# Substitutions in an antibody Fv against ribosomal protein uL29

The binder covers a mostly helical surface near the N-terminus of large ribosomal subunit protein uL29 from Acetobacteraceae, where glutamates and lysines lie among nonpolar side chains. All structures here are computed models, and every binding outcome is a prediction drawn from them rather than a measurement.

Target sequence: MSKIKADTYKIEELRGKSVDELRALLVELKKEQINQRFRLATSQQESTAEIAVVRKAVARIKLLLGEERRKNNSAAPKASAAQS

Starting Fv: VH: QVQLQESGPGLVKPSETLSLTCTVSGFISSSDQFHWVRQAPGKGLEWLGVIHYSGRAKYNTPFTSRLTISVDTSKNQFSLKLSSVTAADTAVYYCARLDQVALEHWGQGTLVTVSS VL: EIVLTQSPDFQSVTPKEKVTITCRASQSILRYLHWYQQKPDQSPKLLIKHTSELLSGIPSRFSGSGSGTDFTLTINSLEAEDAATYYCQQFLPRPLTFGQGTKLEIK

Co-folded model of the target and the binder:
């Protein structure tokens, strides 16, 4: 398997993706995390740096999806909790 | 369902600007992306660029100085302008909609010939 | 930029035979590889997205597999209407890129 490159998942690239693209990519990265855990458990993982790349990519996607959710709402979630 | 239709002049003179419009019928969401792809006669597919419904456009590197993609949301239209054309820009031009991860909906394409 | 290289460029095939087309990416694109069919004078038609997900209405003789850098499109029993050019495509990072195409003709 070719190495996963960090530049593919930098925030500038991810911001160019739609919500649907980001959701699909999140699923694929979660699958890769499972494969990395399996390779680590069987001493077949060659580098821990790729684990960090995938972990950071997942976190960035979740951040961007959260931003899009807040843009689509008429009120921020904490603002609605402050209402009487 | 969603339908896309390219329109514009079929003949453009060298050094002038090629101008095309993609008209979209059916539902459009704020997350939709519209792409322009071209194909020279007998050749493969070449990506030109993308525009988000919000108006943000990105272009393939060879075209950044000549290409402008824009959107008119009141008319559900996406436009392509390619300046300083040459015979190398002769191609069938497609617009296509990205649906989640892939270009699922395509227009029928329009041939643009660059000739004196 | 991710280069997608297809093999073969051209293949003349007998109906009912199995056809295999490969697509190799210059770096990992996970399972983010899509396949299109284009018949003469028609726009491209999406066949398979995400490596192996057949679109509605696509015959089950079509299948896709692979991950990372190596991907395969298979037509289990070629029909005459399958004569077309096939493209792989990725859009994980910009720019969106296509393979150079594989033309299938019927003997």
């Amino acid at each position: 398997m070719s190495k996963i490159k960090a530049d593919t998942y930098k925030i500038e690239e991810l911001r160019g993706k739609s919500v649907d693209e980001l959701r699909a990519l999140l699923v694929e990265l979660k699958k890769e995390q499972i494969n990395q855990r399996f390779r680590l458990a069987t001493s077949q993982q060659e580098s821990t740096a790729e684990i960090a790349v995938v972990r950071k990519a997942v976190a960035r996607i979740k951040l961007l999806l959260g931003e899009e959710r807040r843009k689509n709402n008429s009120a921020a979630p904490k603002a609605s909790a402050a209402q009487s | 369902q969603v339908q896309l239709q390219e329109s514009g002049p079929g003949l453009v003179k060298p050094s002038e600007t090629l101008s095309l419009t993609c008209t979209v019928s059916g539902f459009i969401s704020s997350s939709d992306q519209f792409h322009w792809v071209r194909q020279a006669p007998g050749k493969g597919l070449e990506w030109l660029g993308v525009i988000h419904y919000s108006g943000r456009a990105k272009y393939n590197t060879p075209f950044t100085s000549r290409l402008t993609i824009s959107v008119d949301t009141s008319k559900n239209q996406f436009s392509l302008k390619l300046s300083s054309v040459t015979a190398a820009d002769t191609a069938v031009y497609y617009c296509a909609r990205l649906d989640q991860v892939a270009l699922e909906h395509w227009g029928q394409g329009t041939l643009v010939t660059v000739s004196s | 930029e991710i280069v997608l290289t297809q093999s073969p460029d051209f293949q003349s095939v007998t109906p009912k035979e199995k056809v295999t087309i490969t697509c190799r990416a210059s770096q990992s694109i996970l399972r983010y590889l899509h396949w299109y069919q284009q018949k003469p004078d028609q726009s491209p038609k999406l066949l398979i997205k995400h490596t192996s997900e057949l679109l509605s209405g696509i015959p089950s003789r079509f299948s896709g597999s692979g991950s990372g850098t190596d991907f395969t499109l298979t037509i289990n029993s070629l029909e005459a209407e399958d004569a077309a050019t096939y493209y792989c495509q990725q859009f994980l990072p910009r720019p969106l890129t296509f393979g150079q195409g594989t033309k299938l003709e019927i003997k």

HC and LC denote the binder's heavy and light chains, numbered sequentially rather than by an antibody scheme. Initially, the LC loops lie against target residues including T8, Y9, E13, L25 and E28, while the HC loops reach target G16 and E21.

## Step 1: HC I28L, HC S31D, HC H52F

The binder bearing these substitutions is predicted to engage the target far less tightly than the starting design, which is kept. Beforehand, HC H52 in CDR-H2 hydrogen-bonds to the target G16 backbone. In CDR-H1, HC S31 grazes target S18 and D20, and HC I28 has no stable contact. The variant cannot be placed reliably, so contacts cannot identify the cause.

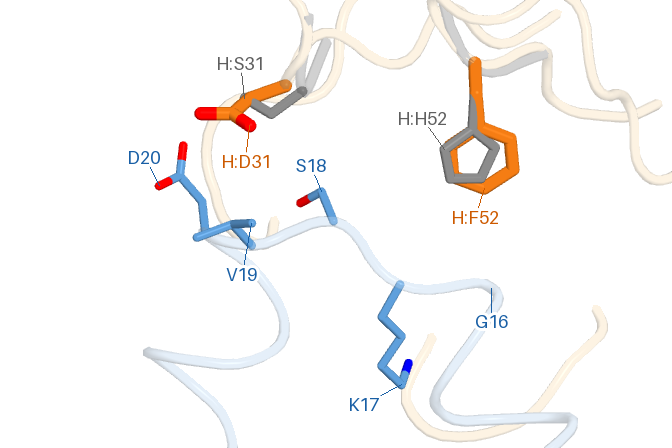
HC H52F and S31D overlaid on the earlier pose near target G16, S18 and D20, with old side chains gray, new ones orange and target residues blue. Only one of the repeated predictions is pictured each time, with dashes for its possible hydrogen bonds; the text goes by what most predictions agree on, which may be fewer bonds.

## Step 2: HC R56D, HC L98Y, LC S28H

Computationally, this variant binds comparably to the starting design, which stays. In CDR-H3, HC Y98 keeps leucine's packing against target E21 and adds a hydrogen bond to it. LC H28 in CDR-L1 extends its contact from target K3 to I4, while HC position 56 has no lasting contact in either form. The added contacts bring no evident net benefit.

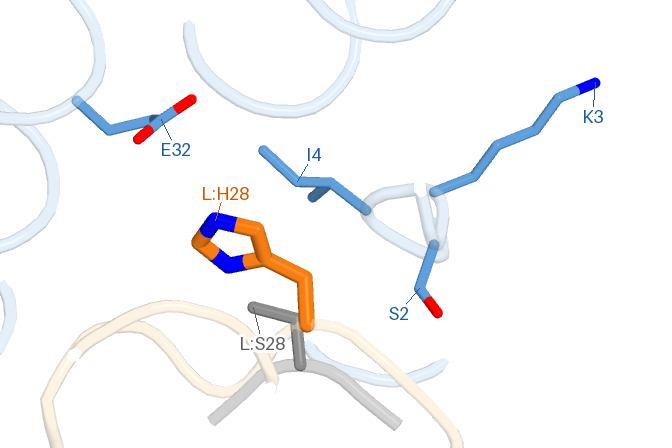
LC S28H beside target K3 and I4.

## Step 3: HC S31D, HC H52F, LC Y32F

The predicted consequence for complex formation is a large gain, and all three substitutions are carried forward. LC F32 in CDR-L1 sheds the tyrosine hydroxyl but still rests on target A24, L25 and E28, and LC H50 gains a hydrogen bond to that glutamate. HC F52 trades its hydrogen bond for packing on target G16, while HC D31 only brushes target S18 and V19.

Phenyl rings may suit both the alanine-leucine patch and the backbone exposed at glycine. Both HC changes also appear in step 1, so their effect evidently depends on what accompanies them.

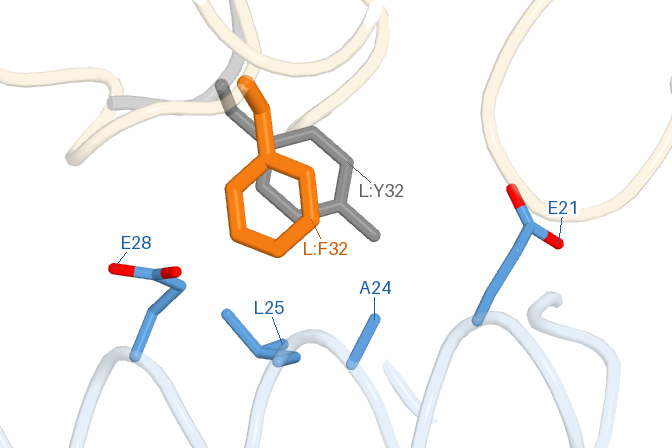
LC Y32F with target E21, A24, L25 and E28.

## Step 4: HC Q33L, LC R31I, LC F91I

With these substitutions, modelled binding appears greatly diminished, and the step 3 design stays. In that design, HC Q33 hydrogen-bonds to target E21, LC R31 lies against target E28 near the like-charged target K31, and the LC F91 backbone bonds to target K17. The variant has no dependable pose. Leucine cannot replace glutamine's side-chain hydrogen bond, which may outweigh any relief of charge repulsion.

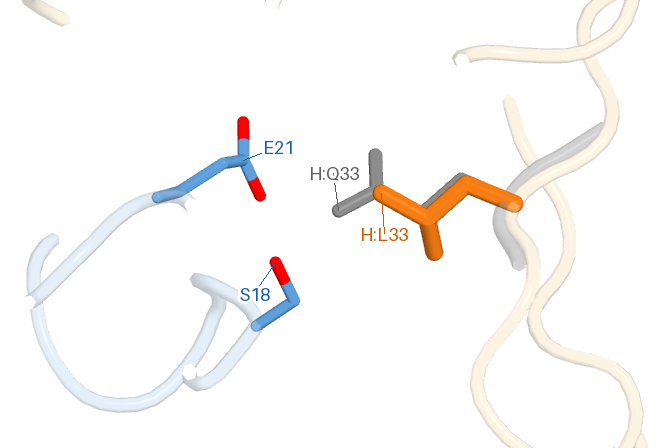
HC Q33L overlaid on the earlier pose near target S18 and E21.

## Step 5: HC I28L, LC S28L, LC F32R

This variant is predicted to be a much weaker binder than the best design so far, and its placement is uncertain. HC I28 has no stable contact to lose, whereas LC S28 lies along target K3 and I4, with a backbone hydrogen bond to the lysine. LC F32R puts a flexible charge where a ring covers target A24 and L25, plausibly a poor exchange despite nearby target E28.

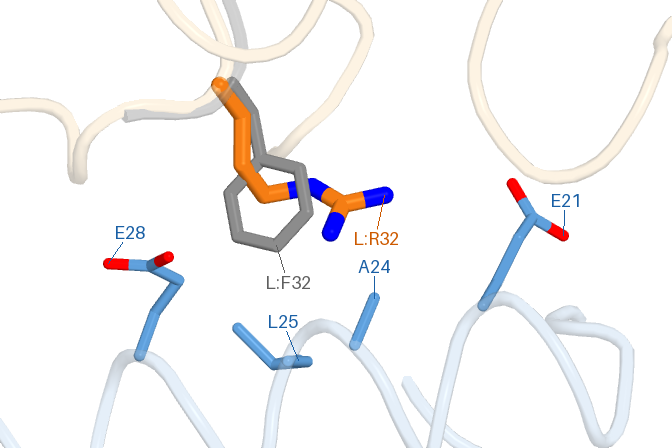
LC F32R superimposed on the earlier pose beside target A24, L25 and E28.

## Step 6: HC F52I, HC V101T, LC R94K

The binder with these changes should bind far less avidly than the best design so far. They replace the HC ring on target G16, an HC valine grazing target A24, and the CDR-L3 arginine that holds target E13 by a salt bridge and a backbone hydrogen bond. Lysine keeps the charge but lacks arginine's reach and bonding geometry. That may matter, though no trustworthy pose is available to check.

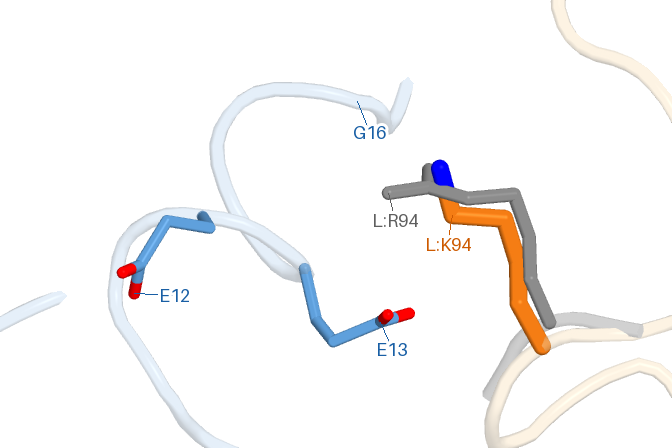
LC R94K overlaid on the earlier pose near target E12, E13 and G16.

## Step 7: HC V101Y, LC Q27L, LC L30I

This variant is predicted to engage the target far less tightly than the best design so far. Before the change, LC Q27 rests on target K5, and LC L30 on target E28 and L29. Isoleucine's branch near the backbone could disturb that CDR-L1 fit, and HC Y101 adds bulk near target A24. Without a reliable pose, the cause remains open.

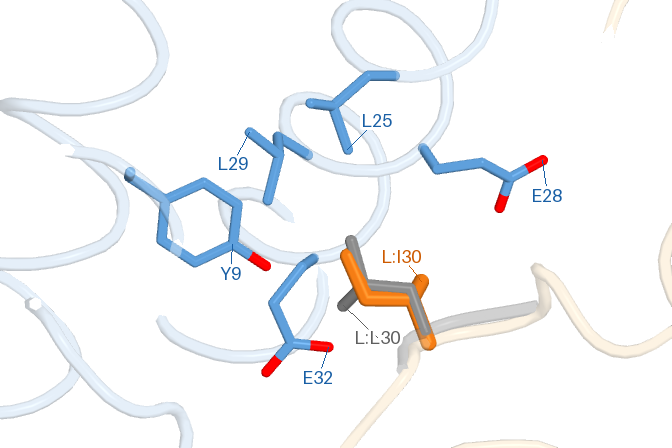
LC L30I among target Y9, L25, E28 and L29.

## Step 8: HC L98F, LC P93M, LC R94I

Computationally, this combination binds very unfavorably compared with the best design so far, and finds no convincing placement. It alters HC L98's packing on target E21 and LC P93's on target T8. Removing proline may loosen CDR-L3, while the LC I94 side chain can offer target E13 neither a charge nor a hydrogen bond.

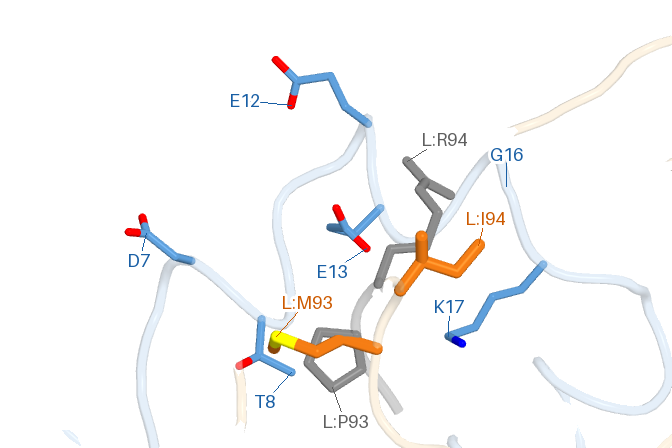
LC R94I and P93M overlaid on the earlier pose near target T8 and E13.

## Step 9: HC D31S, HC D99N, LC R94K

The predicted effect on complex formation is a large loss against the best design so far. LC K94 leaves target E13 to form a salt bridge with target D7 and rest on T8. The binder shifts, and LC S28 loses its packing on target K3. HC S31 gives up a faint contact, and HC position 99 remains unengaged. A new salt bridge apparently need not compensate for the original arrangement.

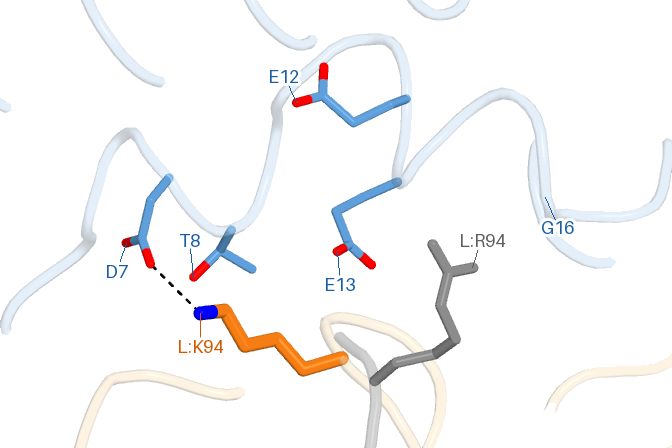
LC R94K with target D7, T8 and E13.

## Step 10: LC Q27Y, LC R31Y, LC R94K

In the presence of these substitutions, predicted binding appears sharply diminished, so the step 3 design remains. Tyrosines replace the side chains lying on target K5 and E28, and no clear pose emerges. LC R94K again accompanies a large loss, which casts suspicion on lysine without isolating it.

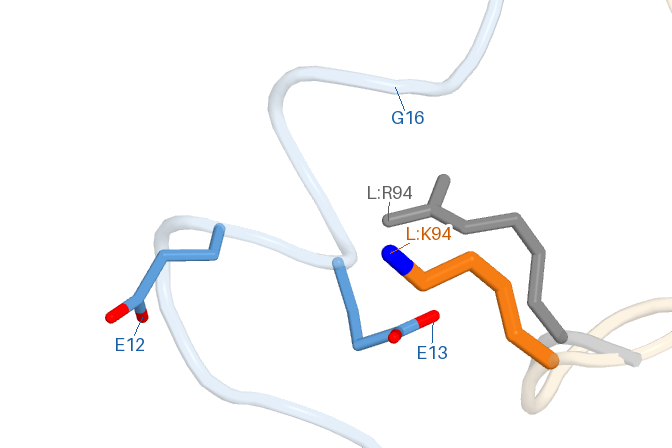
LC R94K superimposed on the earlier pose beside target E12, E13 and G16.

## Step 11: HC F52Y, HC V101W, LC R94L

This variant is a weaker predicted binder than the best design so far. HC Y52 adds a hydrogen bond to the target G16 backbone, and HC W101 makes fuller contact with target A24. However, LC L94 only skims target E13, HC L98 loses its packing on target E21, and LC F91 loses its backbone bond to target K17. These losses seem to outweigh the additions.

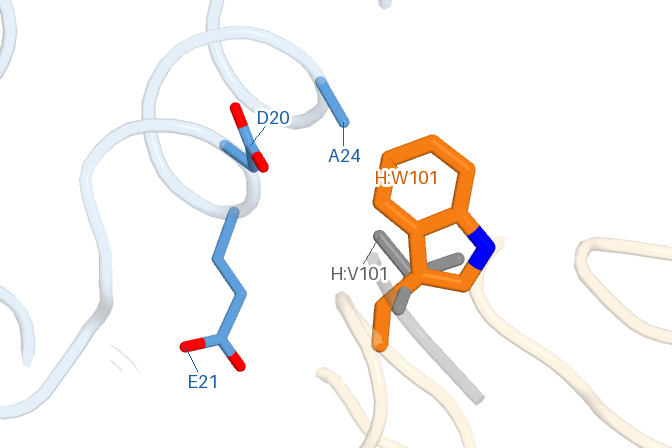
HC V101W beside target D20, E21 and A24.

## Step 12: HC I28M, HC F52L, LC R94T

This binder is expected to bind about as avidly as the best design so far, and is not adopted. LC T94 loses the salt bridge but keeps the backbone bond to target E13 and adds a side-chain hydrogen bond to it. HC L52 only grazes target G16, and HC M28 remains unengaged. Polar contact with target E13 may therefore matter more than positive charge.

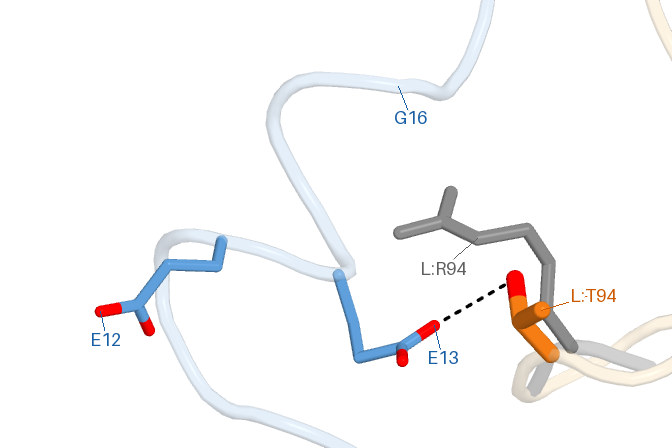
LC R94T with target E12, E13 and G16.

## Step 13: HC I28L, HC D32S, LC F91S

The binder bearing these substitutions is predicted to engage the target more tightly than the best design so far, and all three are carried forward. LC S91 gives up the backbone bond to target K17, while LC R94 gains a hydrogen bond to the target G16 backbone. A smaller side chain may let CDR-L3 settle differently. Neither HC position has a stable target contact before or after, though indirect contributions are possible.

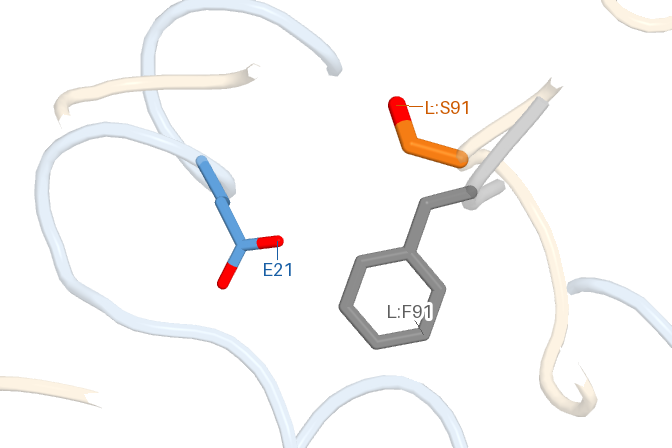
LC F91S near target E21.

## Step 14: HC R56L, LC L30M, LC S91E

Computationally, this variant binds very unfavorably compared with the step 13 design and cannot be positioned with confidence. It changes HC R56, which brushes target R15 and G16, and the LC leucine on target E28 and L29. LC E91 also replaces a small neutral residue with an acid near target E21, where repulsion is plausible.

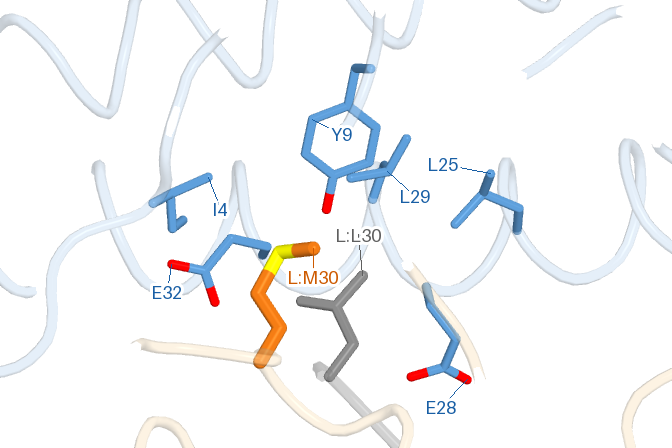
LC L30M among target Y9, L25, E28 and L29.

## Step 15: HC R56Y, HC L98D, LC S91R

The modelled consequence is a large loss of binding relative to the best design so far. LC R91 forms a salt bridge with target E21 and bonds to the target G16 backbone, but the binder shifts. HC D98 loses leucine's packing on target E21, perhaps through charge repulsion, and HC Y56 merely grazes target E12. The hydrogen bonds from HC Q33 to target E21 and LC H50 to target E28 also disappear.

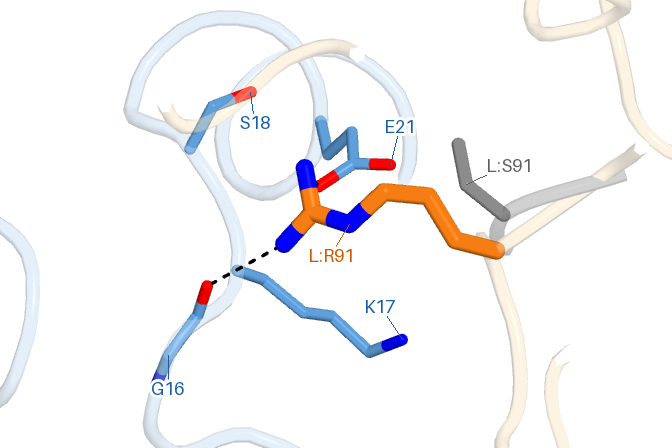
LC S91R near target G16 and E21, with the old binder overlaid on the new pose.

## Step 16: HC F52Y, LC F32W, LC S91M

With these substitutions, predicted binding appears much diminished, and the step 13 design stays. HC Y52 hydrogen-bonds to the target G16 backbone, LC W32 reaches target E21 and bonds to E28, and LC M91 restores the backbone bond to target K17. Meanwhile, LC R31 trades packing on target E28 for a backbone bond, and LC R94 switches from the backbone of target G16 to that of E12. Added bulk may strain the fit, but the contacts do not readily explain so large a loss.

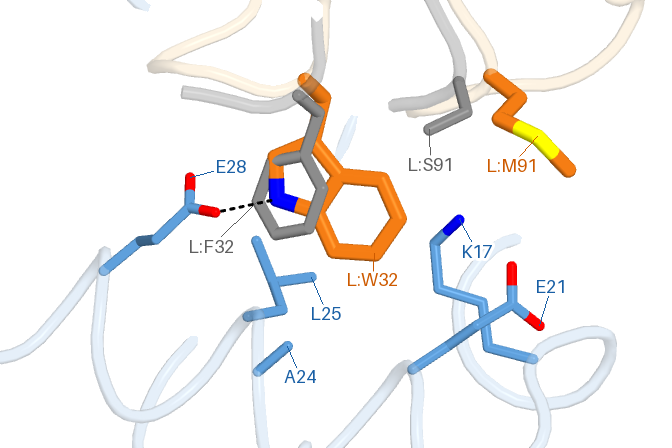
LC F32W and S91M with target K17, E21, L25 and E28.

## Step 17: HC Q33R, HC Q100N, LC L30K

This variant is predicted to be a far weaker binder than the best design so far, with no settled pose. Positive charges replace HC Q33, bonded to target E21, and LC L30, resting on target E28 and L29. HC Q100N shortens a side chain skimming target S18, D20 and E21. Fit may count for more than opposite charge near these glutamates.

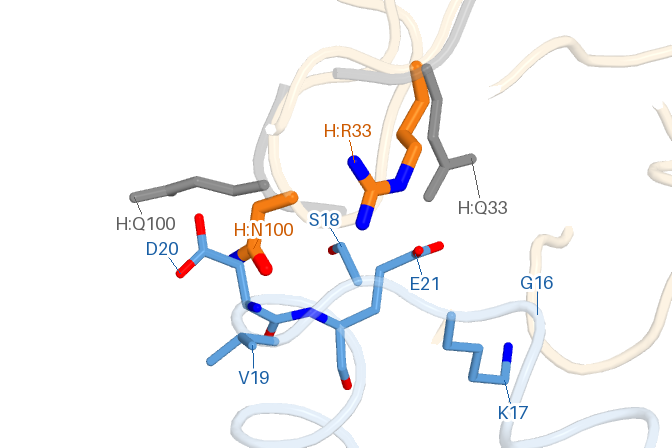
HC Q100N and Q33R overlaid on the earlier pose near target S18, D20 and E21.

## Step 18: HC D31P, HC L98I, LC S91G

This binder is expected to bind less avidly than the best design so far and is set aside. HC P31 loses aspartate's packing on target S18, and HC I98 retains only slight contact with target E21. LC G91 grazes target K17 as serine does, but LC R94 loses its bond to the target G16 backbone. Reduced packing and a looser CDR-L3 could both contribute.

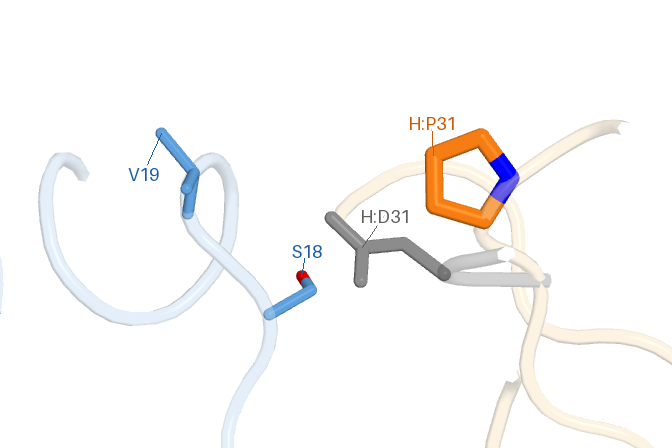
HC D31P beside target S18 and V19.

## The final design

The overall best is the step 13 design, carrying HC I28L, S31D, D32S and H52F with LC Y32F and F91S. It is predicted to bind far better than the start, and its interface is modelled with confidence.

Final Fv: VH: QVQLQESGPGLVKPSETLSLTCTVSGFLSSDSQFHWVRQAPGKGLEWLGVIFYSGRAKYNTPFTSRLTISVDTSKNQFSLKLSSVTAADTAVYYCARLDQVALEHWGQGTLVTVSS VL: EIVLTQSPDFQSVTPKEKVTITCRASQSILRFLHWYQQKPDQSPKLLIKHTSELLSGIPSRFSGSGSGTDFTLTINSLEAEDAATYYCQQSLPRPLTFGQGTKLEIK

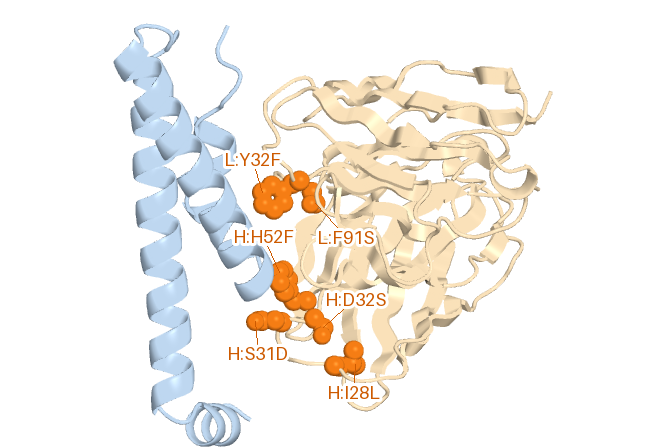
The final complex, with the target pale blue, the binder pale orange and side chains that differ from the start as orange spheres.

## What this target wants from a binder

The predictions favor an interface carried largely by the LC, although grouped substitutions make each positional preference an inference. Nonpolar LC L30, F32 and L92 cover the patch formed by target Y9, A24, L25 and L29, with LC R31 and H50 engaging target E28. LC position 94 appears to need a side chain that bonds to target E13: arginine, or possibly threonine. Small, polar serine is favored at LC position 91.

On the HC, the predictions favor phenylalanine at position 52 over target G16, with Q33 hydrogen-bonding to target E21 and L98 packing against it. Leucine at HC 52 and tyrosine at HC 98 seem tolerated.

They disfavor combinations with lysine or purely nonpolar side chains at LC 94, arginine or tryptophan at LC 32, charge or renewed bulk at LC 91, or replacements of LC L30 and HC Q33. Extra hydrogen bonds and salt bridges are no assurance of better predicted binding, especially when existing contacts are displaced.